Target, the WbqC-like family protein from Piscirickettsia salmonis: MSKIAIMQPYLFPYLGYFQLINLVDIFVFYDDVKYTKSHWYNRNYISENGERSLFTFPVLRNSTSDLIKDIFYSDKLTFYKNKLKKRLKFNYKNNLNIVYDLIDYDINNFNLADYNINTIINISKSFNFTTLFFRSSELSLTAVGRYERIIEICRYFNCNHYANSIGGKNLYDKNKFYDYGLETEFIDCKIDHRFSIIHEIMVFNTSDLIKRVSCEYEIFK

Starting minibinder: MLYNDEQYEQIFEAFKDDPEFMEKLIELLKNHPEYAKEFAEAAEKFPDYKELAKKFKEIEKEN

Predicted complex (target, then binder):
């Protein structure tokens, strides 16, 4: 039976996000839930002078009722992409061209979810992951509520195994999922830092990075 | 649209080379004819995958 994960579409997310993608057969981008400005949708960390440093792609004005799928990056996106590239050239030595191609992924409409989702898919394919990707907004879901929406998505794909990051273990009562016939598991990334995946691509060679996404975590049930 | 053309091409390459992925994808498409239709239409764009497009069309029609 297939495993499924459901997660919001973050900007160049950290290593653990890709560990979760690799763990499952189906990964659903949760793009039809409310956008939260202080999360990782449009910003992340890189290393500058040995320290965490934030980069941000600004978004257009939005309200607390806006869904992630309805958020747009500024029409100055190219300027912020180029600003990031200059910072990367100054601070990193390896695989710059690979990361530049990822950053330069072109979208016609500046849609945040479209950009984030497609870059996550492209990174996942570069790792040779066979995970299949879907968007919750495209599934014609009707359920309301945290558990009910997750259960409906799992039933849509006929999946009995729901995987999440370890942070989700404390947000959900696994016994409630069990009552609906879902087994749960939670992945815990074994790293000391929370840099964007683009940091990992530029710091580690391909074989070490593949090992990190495939092995450097623990699973809790 | 689930994927852009480049992403579909990578999926079709993996389908050809990975029997476990092939089996899982076929199972998914049998349960979701709308995806079988989209995969067929995407495969038709590539000369190397026209026979695969026919397979996806057959899966769509069976449901």
């Amino acid at each position: 039976m297939s495993k499924i994960a459901i997660m919001q579409p973050y900007l160049f997310p950290y290593l653990g996000y890709f560990q979760l993608i690799n763990l499952v057969d189906i990964f659903v981008f949760y793009d039809d839930v409310k956008y939260t400005k202080s999360h990782w949708y449009n910003r992340n960390y890189i290393s500058e002078n040995g320290e965490r440093s934030l980069f941000t792609f600004p978004v257009l004005r939005n309200s607390t009722s806006d869904l992630i799928k309805d958020i747009f990056y500024s029409d100055k996106l190219t300027f912020y992409k180029n600003k990031l590239k200059k910072r990367l050239k100054f601070n990193y030595k390896n695989n710059l061209n690979i990361v530049y191609d990822l950053i330069d992924y072109d979208i016609n409409n500046f849609n945040l979810a479209d950009y984030n989702i497609n870059t996550i898919i492209n990174i996942s394919k570069s790792f040779n992951f066979t995970t299949l990707f879907f968007r919750s907004s495209e599934l014609s879901l009707t359920a309301v509520g945290r558990y009910e929406r997750i259960i409906e998505i799992c039933r849509y794909f006929n999946c009995n195994h729901y995987a999440n990051s370890i942070g989700g273990k404390n947000l959900y009562d696994k016994n409630k999922f069990y009552d609906y016939g879902l087994e749960t598991e939670f992945i815990d990334c074994k790293i000391d830092h929370r840099f964007s995946i683009i940091h990992e691509i530029m710091v580690f060679n391909t074989s070490d990075l593949i090992k990190r996404v495939s092995c450097e975590y623990e699973i809790f049930k | 649209m689930l994927y852009n053309d480049e992403q579909y091409e990578q999926i079709f390459e993996a389908f050809k080379d990975d029997p476990e992925f092939m089996e899982k994808l076929i199972e998914l498409l049998k349960n979701h004819p709308e995806y079988a239709k989209e995969f067929a239409e995407a495969a038709e764009k590539f000369p190397d995958y026209k026979e695969l497009a026919k397979k996806f069309k057959e899966i769509e029609k069976e449901n």

All structures and binding outcomes here were computational predictions, and none was measured.

## Candidate 1

The starting design was the first template, the best design so far on which changes were made. Leu25Ile/Tyr35Phe altered the binder's second and third helices. Leu25 had rested on the target's Leu132, while Tyr35 had packed against target Phe134 and Tyr156 and hydrogen-bonded to the latter.

Against the template, this variant was predicted to bind far more weakly, and no reliable pose emerged. Losing the tyrosine hydroxyl or placing a β-branched residue in a helix could each have been responsible. The template stayed.

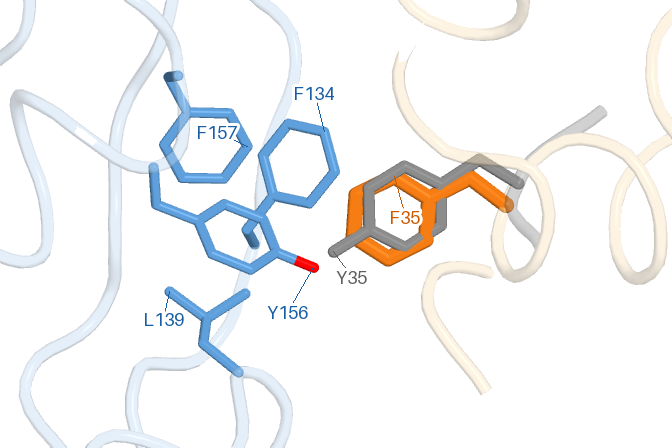
Tyr35Phe beside target Phe134, Leu139, Tyr156 and Phe157, with the old side chain gray, the new one orange and target residues blue. The close-ups each come from a single predicted structure, whose polar contacts are dashed; the text follows the consensus of the predictions, so the two can differ.

## Candidate 2

Ile11Leu/Ala14Gln changed the binder's first helix. Ile11 had only grazed target Lys125, and Ala14 had made no lasting contact.

For this pair, the model expected binding to rise. Leu11 packed against target Leu132, and Gln14 hydrogen-bonded to Lys125 and the backbone of Phe129. The longer, polar side chain at 14 plausibly reached partners that alanine could not, although the gain could not be assigned to either change alone. Both entered the template.

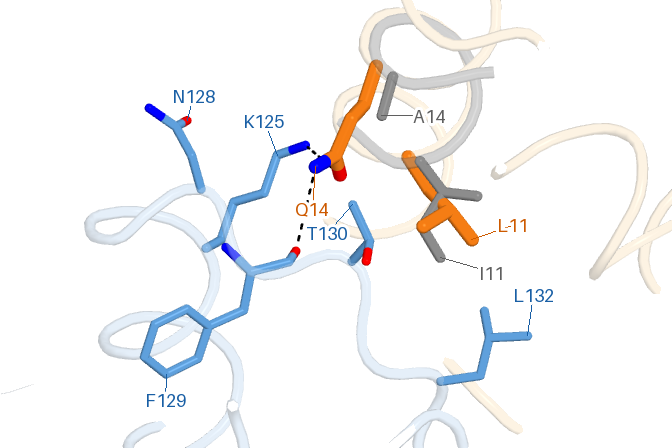
Ala14Gln and Ile11Leu near target Lys125, Asn128, Phe129, Thr130 and Leu132.

## Candidate 3

Gln10Asp/Leu25Ala shortened a side chain in each of the binder's first two helices. In the template, Gln10 brushed target Lys125 and Leu25 brushed target Leu132.

Predicted binding versus the template was stronger. Asp10 lay against Lys125 without forming a salt bridge, and Ala25 still skimmed Leu132. The binder's Lys24 also gained a hydrogen bond to target Thr130. Less bulk at 25 may have let the second helix settle more favorably, but this pair did not separate the effects. Both changes were carried forward.

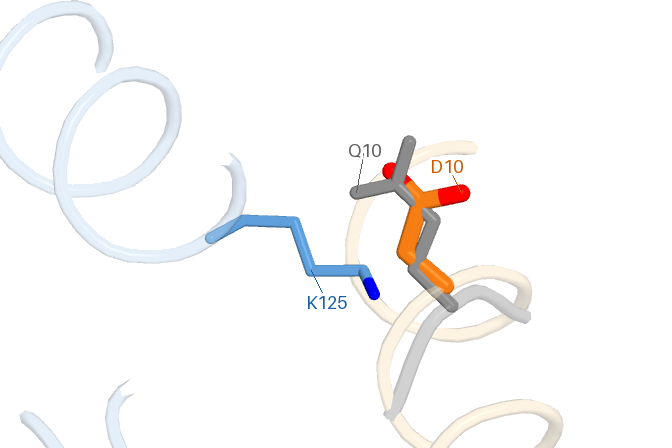
Gln10Asp next to target Lys125.

## Candidate 4

Lys24Arg/Ala25Leu enlarged neighbors in the binder's second helix. Lys24 had lain against target Asp25 in a salt bridge and hydrogen-bonded to the side chain and backbone of Thr130. Ala25 had lightly touched target Leu132.

The variant was predicted to bind much more weakly than the template and had no dependable placement. Arginine kept the positive charge, but its broad guanidinium group may have fitted poorly, or the restored leucine may have crowded the helix. Neither change was kept.

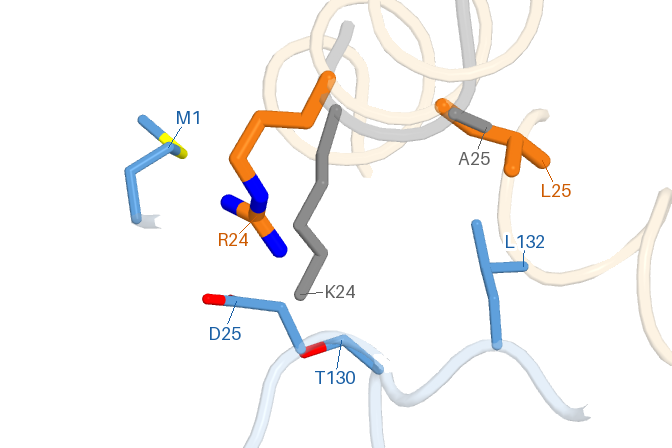
Lys24Arg and Ala25Leu laid onto the earlier design's pose, near target Met1, Asp25, Thr130 and Leu132.

## Candidate 5

Leu2Phe/Leu11Ile changed the binder's N-terminal loop and first helix. Leu2 had packed against target Phe134, and Leu11 by now made only glancing contact with Leu132.

The model expected binding to fall sharply. Phe2 still lay against Phe134, while Ile11 had no persistent partner. Isoleucine's shape may have suited the helix less well, or the ring at 2 may have been awkward, but these small contact differences did not explain so large a drop. The template was unchanged.

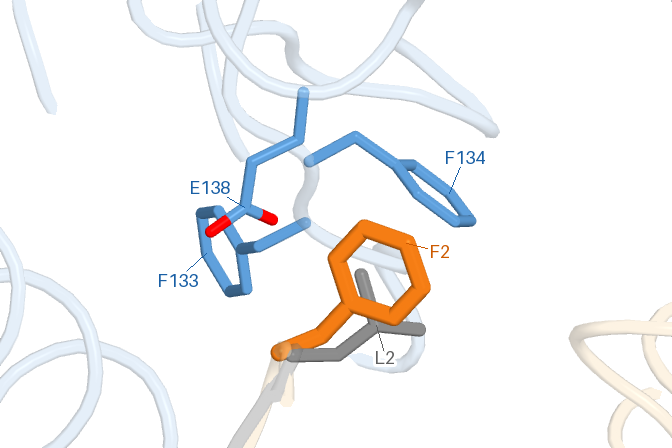
Leu2Phe beside target Phe133, Phe134 and Glu138.

## Candidate 6

Gln14Met replaced an amide with a nonpolar side chain of similar length. The binder's Gln14 had been hydrogen-bonding to the backbone of target Asn128 and Phe129, in a loop.

Compared with the template, predicted binding was far weaker. Met14 packed against Asn128 and Thr130, but the backbone hydrogen bonds disappeared, as did the bond from binder Lys24 to target Thr130. This single change suggested that the loop's exposed backbone needed a polar partner and that reach alone was insufficient. Gln14 stayed.

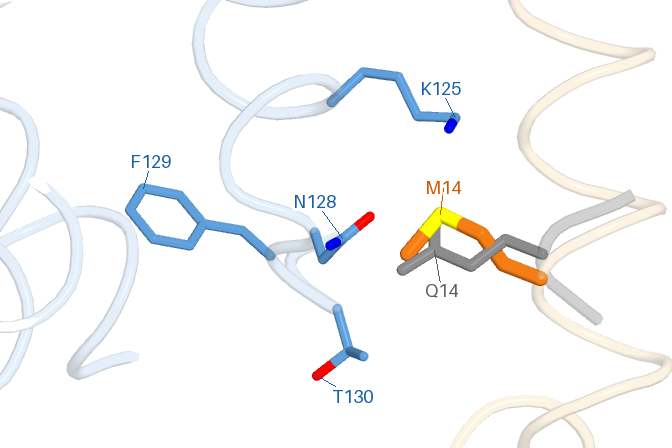
Gln14Met among target Lys125, Asn128, Phe129 and Thr130.

## Candidate 7

Gln14Phe put an aromatic ring at the same binder position, where glutamine bonded to the backbone of target Asn128 and Phe129.

This variant was predicted to bind much less tightly than the template. Phe14 rested on Asn128, and binder Asp10 gained a salt bridge to target Lys125. However, binder Lys24 lost its hydrogen bond to Thr130, and binder Tyr35 stopped packing against Tyr156. Like methionine, the ring could not replace the amide's hydrogen bonds, and its bulk may also have shifted the binder. It was not adopted.

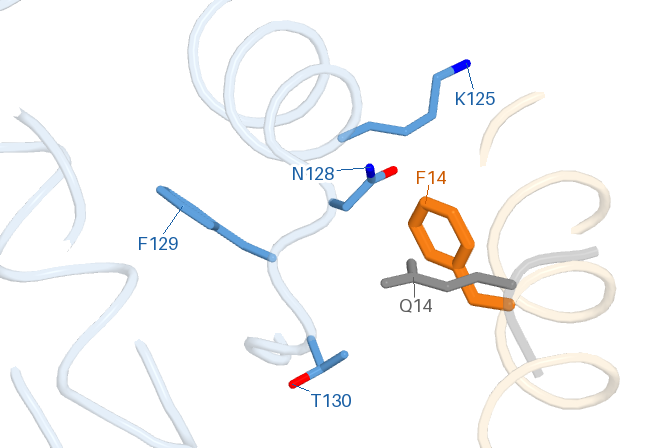
Gln14Phe facing target Lys125, Asn128, Phe129 and Thr130.

## Candidate 8

In Gln7Gly/Phe21Met, the binder's Gln7 had hydrogen-bonded to Asn118 and Asn122 on a target helix and packed against Ile121. Phe21, in the binder's second helix, had covered target Thr130 and Leu132.

The model expected a steep fall in binding and could not place the binder with confidence. Glycine removed the polar side chain and probably loosened the first helix, while methionine replaced a flat ring with a flexible chain. Either could have been costly, and the template stood.

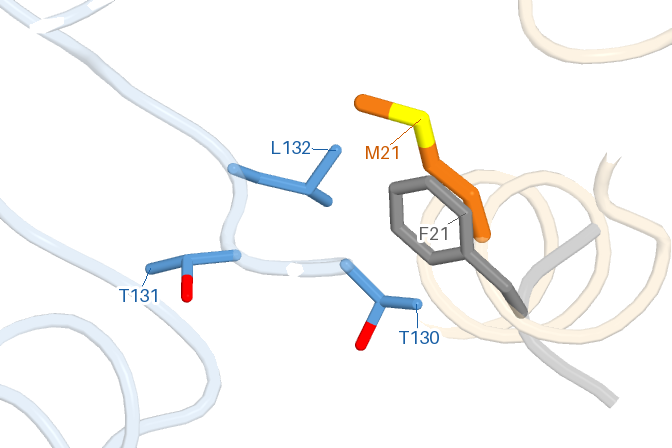
Phe21Met near target Thr130, Thr131 and Leu132.

## Candidate 9

Leu2Phe/Lys24Leu combined an aromatic residue in the binder's opening loop with the removal of a charge. Leu2 had contacted target Phe134, and Lys24 had paired with target Asp25 and Thr130.

Predicted binding relative to the template was much weaker, with no trustworthy pose. Leucine could supply neither the salt bridge nor the hydrogen bonds of lysine, a plausible cause. Phe2 had also appeared in an earlier unfavorable pair, however, so the blame remained unresolved. Both changes were dropped.

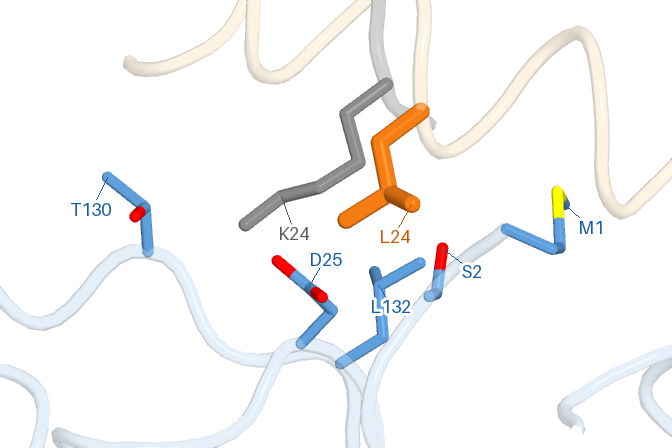
Lys24Leu near target Met1, Ser2, Asp25, Thr130 and Leu132.

## Candidate 10

Tyr3Phe/Leu28Ala removed a hydroxyl from the binder's opening loop and trimmed its second helix. Tyr3 had packed against target Ile121 and Phe133 and hydrogen-bonded to the Phe133 backbone. Leu28 had lain against target Phe134 and Phe157.

The variant was predicted to bind far more weakly than the template, and its position was uncertain. Alanine probably left a gap beside the target's aromatic rings, and the missing hydroxyl may have mattered too. Their effects were not separated, and the template stayed.

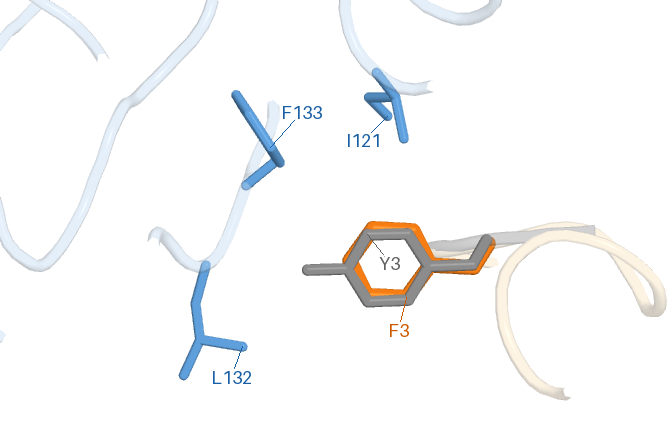
Tyr3Phe laid onto the earlier design's pose, beside target Ile121, Leu132 and Phe133.

## Candidate 11

Gln7Ala/Asp10Tyr changed successive turns of the binder's first helix. Gln7 had engaged target Asn118, Ile121 and Asn122, while Asp10 had rested against Lys125.

The model expected binding to drop greatly and found no convincing pose. Alanine favors helices far more than glycine does, but it likewise could not hydrogen-bond to the asparagines. That shared loss was suggestive, though the bulky Tyr10 offered another explanation. Neither change was retained.

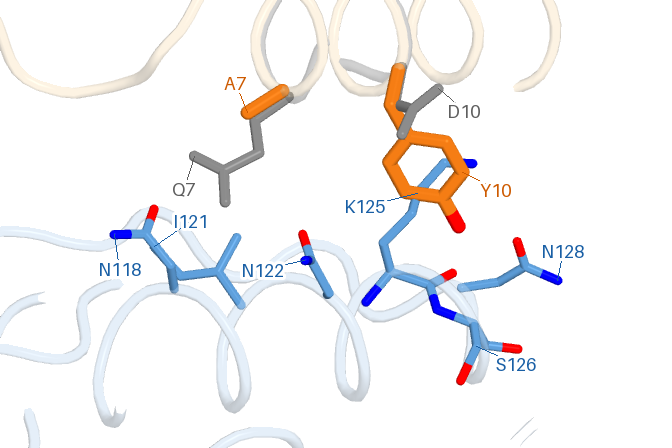
Gln7Ala and Asp10Tyr laid onto the earlier design's pose, opposite target Asn118, Ile121, Asn122 and Lys125.

## Candidate 12

Tyr3Ile/Phe21Leu exchanged aromatic binder residues for aliphatic ones. Tyr3 had contacted target Ile121 and Phe133, and Phe21 had packed against Thr130 and Leu132.

Versus the template, predicted binding was far weaker, and no reliable complex formed in the model. Both replacements were hydrophobic but smaller, and probably covered the target's strand and adjoining loop less fully. The pair could not show which mattered more and was discarded.

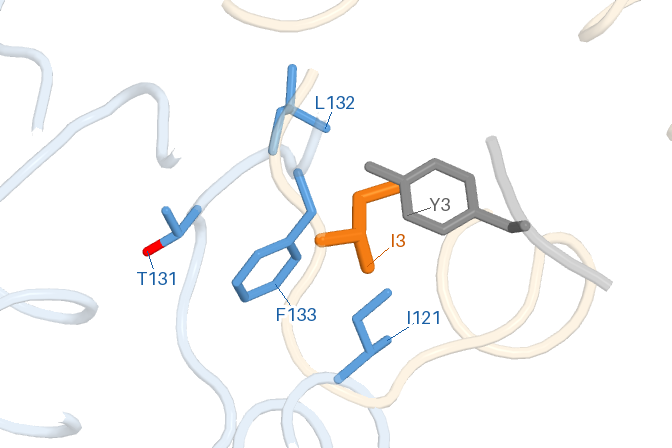
Tyr3Ile laid onto the earlier design's pose, near target Ile121, Thr131, Leu132 and Phe133.

## Candidate 13

Phe21Leu was then made alone, replacing the binder ring that spanned target Thr130 and Leu132.

This variant was predicted to bind much more weakly than the template, again without a dependable pose. The change was therefore sufficient for a large predicted loss, leaving the effect of Tyr3Ile unknown. The site seemed to need phenylalanine's broad face as well as its hydrophobicity. Phe21 stayed.

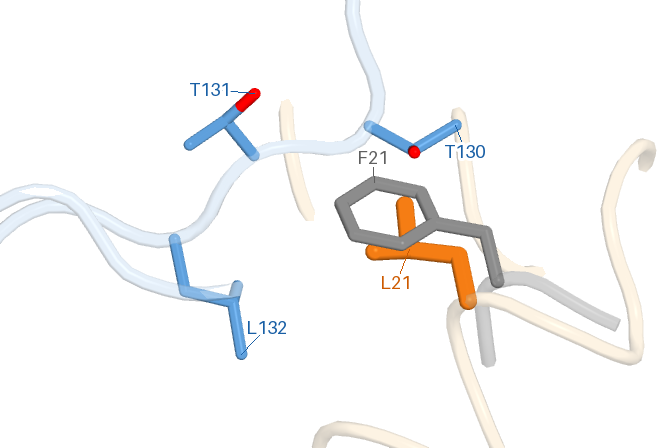
Phe21Leu beside target Thr130, Thr131 and Leu132.

## Candidate 14

Tyr35Gln changed the binder's third helix, where the tyrosine packed against target Phe134 and Tyr156 and hydrogen-bonded to Tyr156.

The model expected binding to fall steeply, and the binder had no settled placement. Glutamine could form hydrogen bonds but offered no ring to this aromatic patch, which suggested that polarity alone was inadequate. Whether a ring alone would do remained open, since Tyr35Phe had been tried only in a pair. Tyr35 was retained.

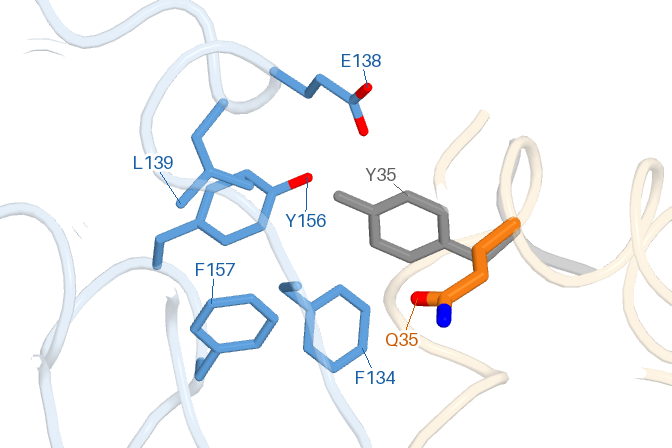
Tyr35Gln laid onto the earlier design's pose, among target Phe134, Glu138, Leu139, Tyr156 and Phe157.

## Candidate 15

Asp10Asn/Phe21Met neutralized the binder residue lying against target Lys125 and replaced the ring over target Thr130 and Leu132.

Predicted binding against the template was much weaker, with no credible pose. Given the result for leucine at 21, losing the ring was the likelier cause, although neither Met21 nor Asn10 was tested alone. The template was unchanged.

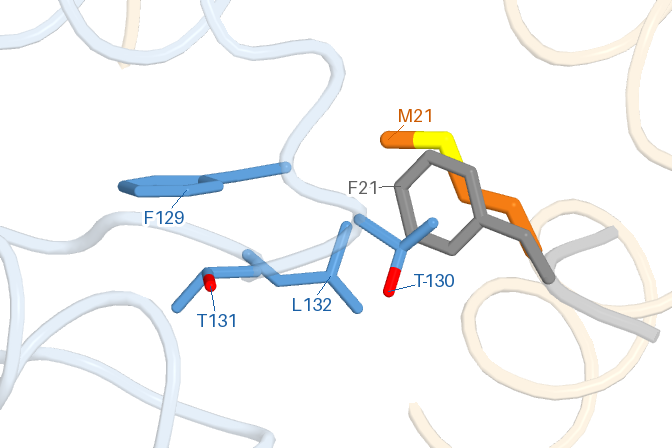
Phe21Met near target Phe129, Thr130, Thr131 and Leu132.

## Candidate 16

Asp10Gln restored the binder's original residue in place of the aspartate that rested against target Lys125.

The variant was predicted to bind more tightly than the template. Gln10 only grazed Lys125, so the contacts did not explain the gain, though glutamine's greater preference for helices may have contributed. This design differed from candidate 2 only by Leu25Ala, which identified that change as the source of the predicted improvement in candidate 3. It became the template.

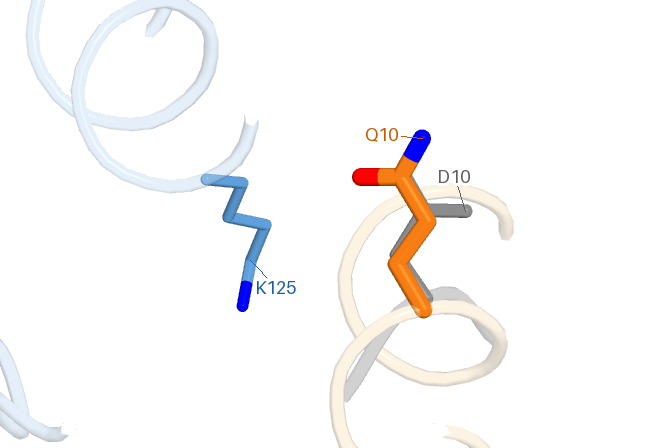
Asp10Gln next to target Lys125.

## Candidate 17

Phe21Leu was made on the new template, where the binder's Phe21 still covered target Thr130 and Leu132.

The model expected binding to fall a long way. This time a pose was available, in which Leu21 packed against Thr130 but no longer against Leu132. Binder Leu11 gained packing on Leu132, while binder Gln14 lost its hydrogen bond to the Asn128 backbone. Leucine apparently could not span both target residues, and the help from Leu11 did not compensate. Phe21 was kept.

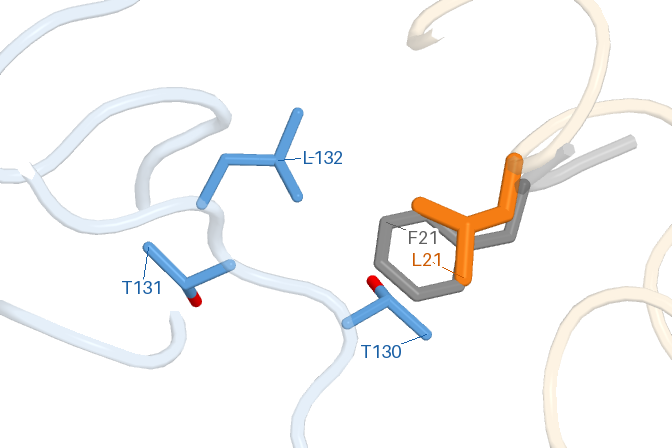
Phe21Leu against target Thr130, Thr131 and Leu132.

## The resulting design

Candidate 16 was the best overall: MLYNDEQYEQLFEQFKDDPEFMEKAIELLKNHPEYAKEFAEAAEKFPDYKELAKKFKEIEKEN

It carried Ile11Leu/Ala14Gln/Leu25Ala, had a confidently modelled interface and was predicted to bind far better than the starting design.

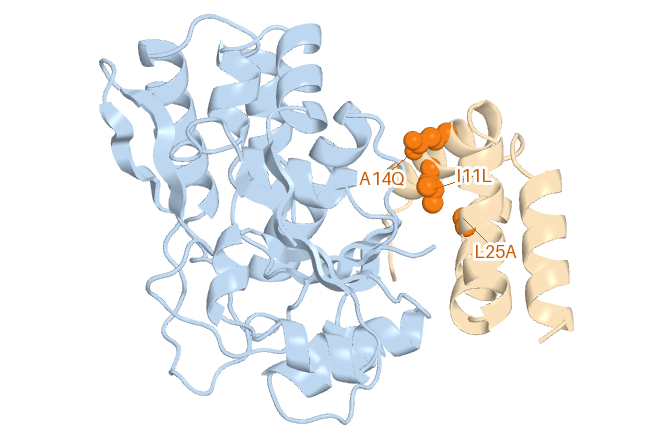
The whole final complex, with the target pale blue, the binder pale orange and the side chains that differ from the start as orange spheres.

## What the predictions favored

The predictions favored hydrophobic coverage of the target's Leu132–Phe134 strand and nearby aromatic residues. The clearest requirements were the binder's Phe21 ring over Thr130 and Leu132, and its Tyr35 against Phe134 and Tyr156. Binder Leu2 and Leu28 added packing on Phe134, with Leu28 also reaching Phe157, and Tyr3 lay against Ile121 and Phe133. These last three positions were changed only in pairs, so their individual needs were less certain.

Around that patch, the predictions favored polar partners. The best supported was an amide at binder position 14, bonding to the backbone of target Asn128 and Phe129. Binder Gln7 bonded to Asn118 and Asn122, and binder Lys24 formed a salt bridge with target Asp25, though neither was varied alone. Binder His32 and Glu34 bonded to target Tyr156, and Asn4 to target Tyr105, but these were never changed.

At the binder's lightly contacting positions, alanine was preferred to leucine at 25 and glutamine to aspartate at 10. The predictions argued against giving up the rings at 21 or 35, placing a nonpolar residue at 14, or assuming that extra bulk or an opposite charge near the target would improve binding.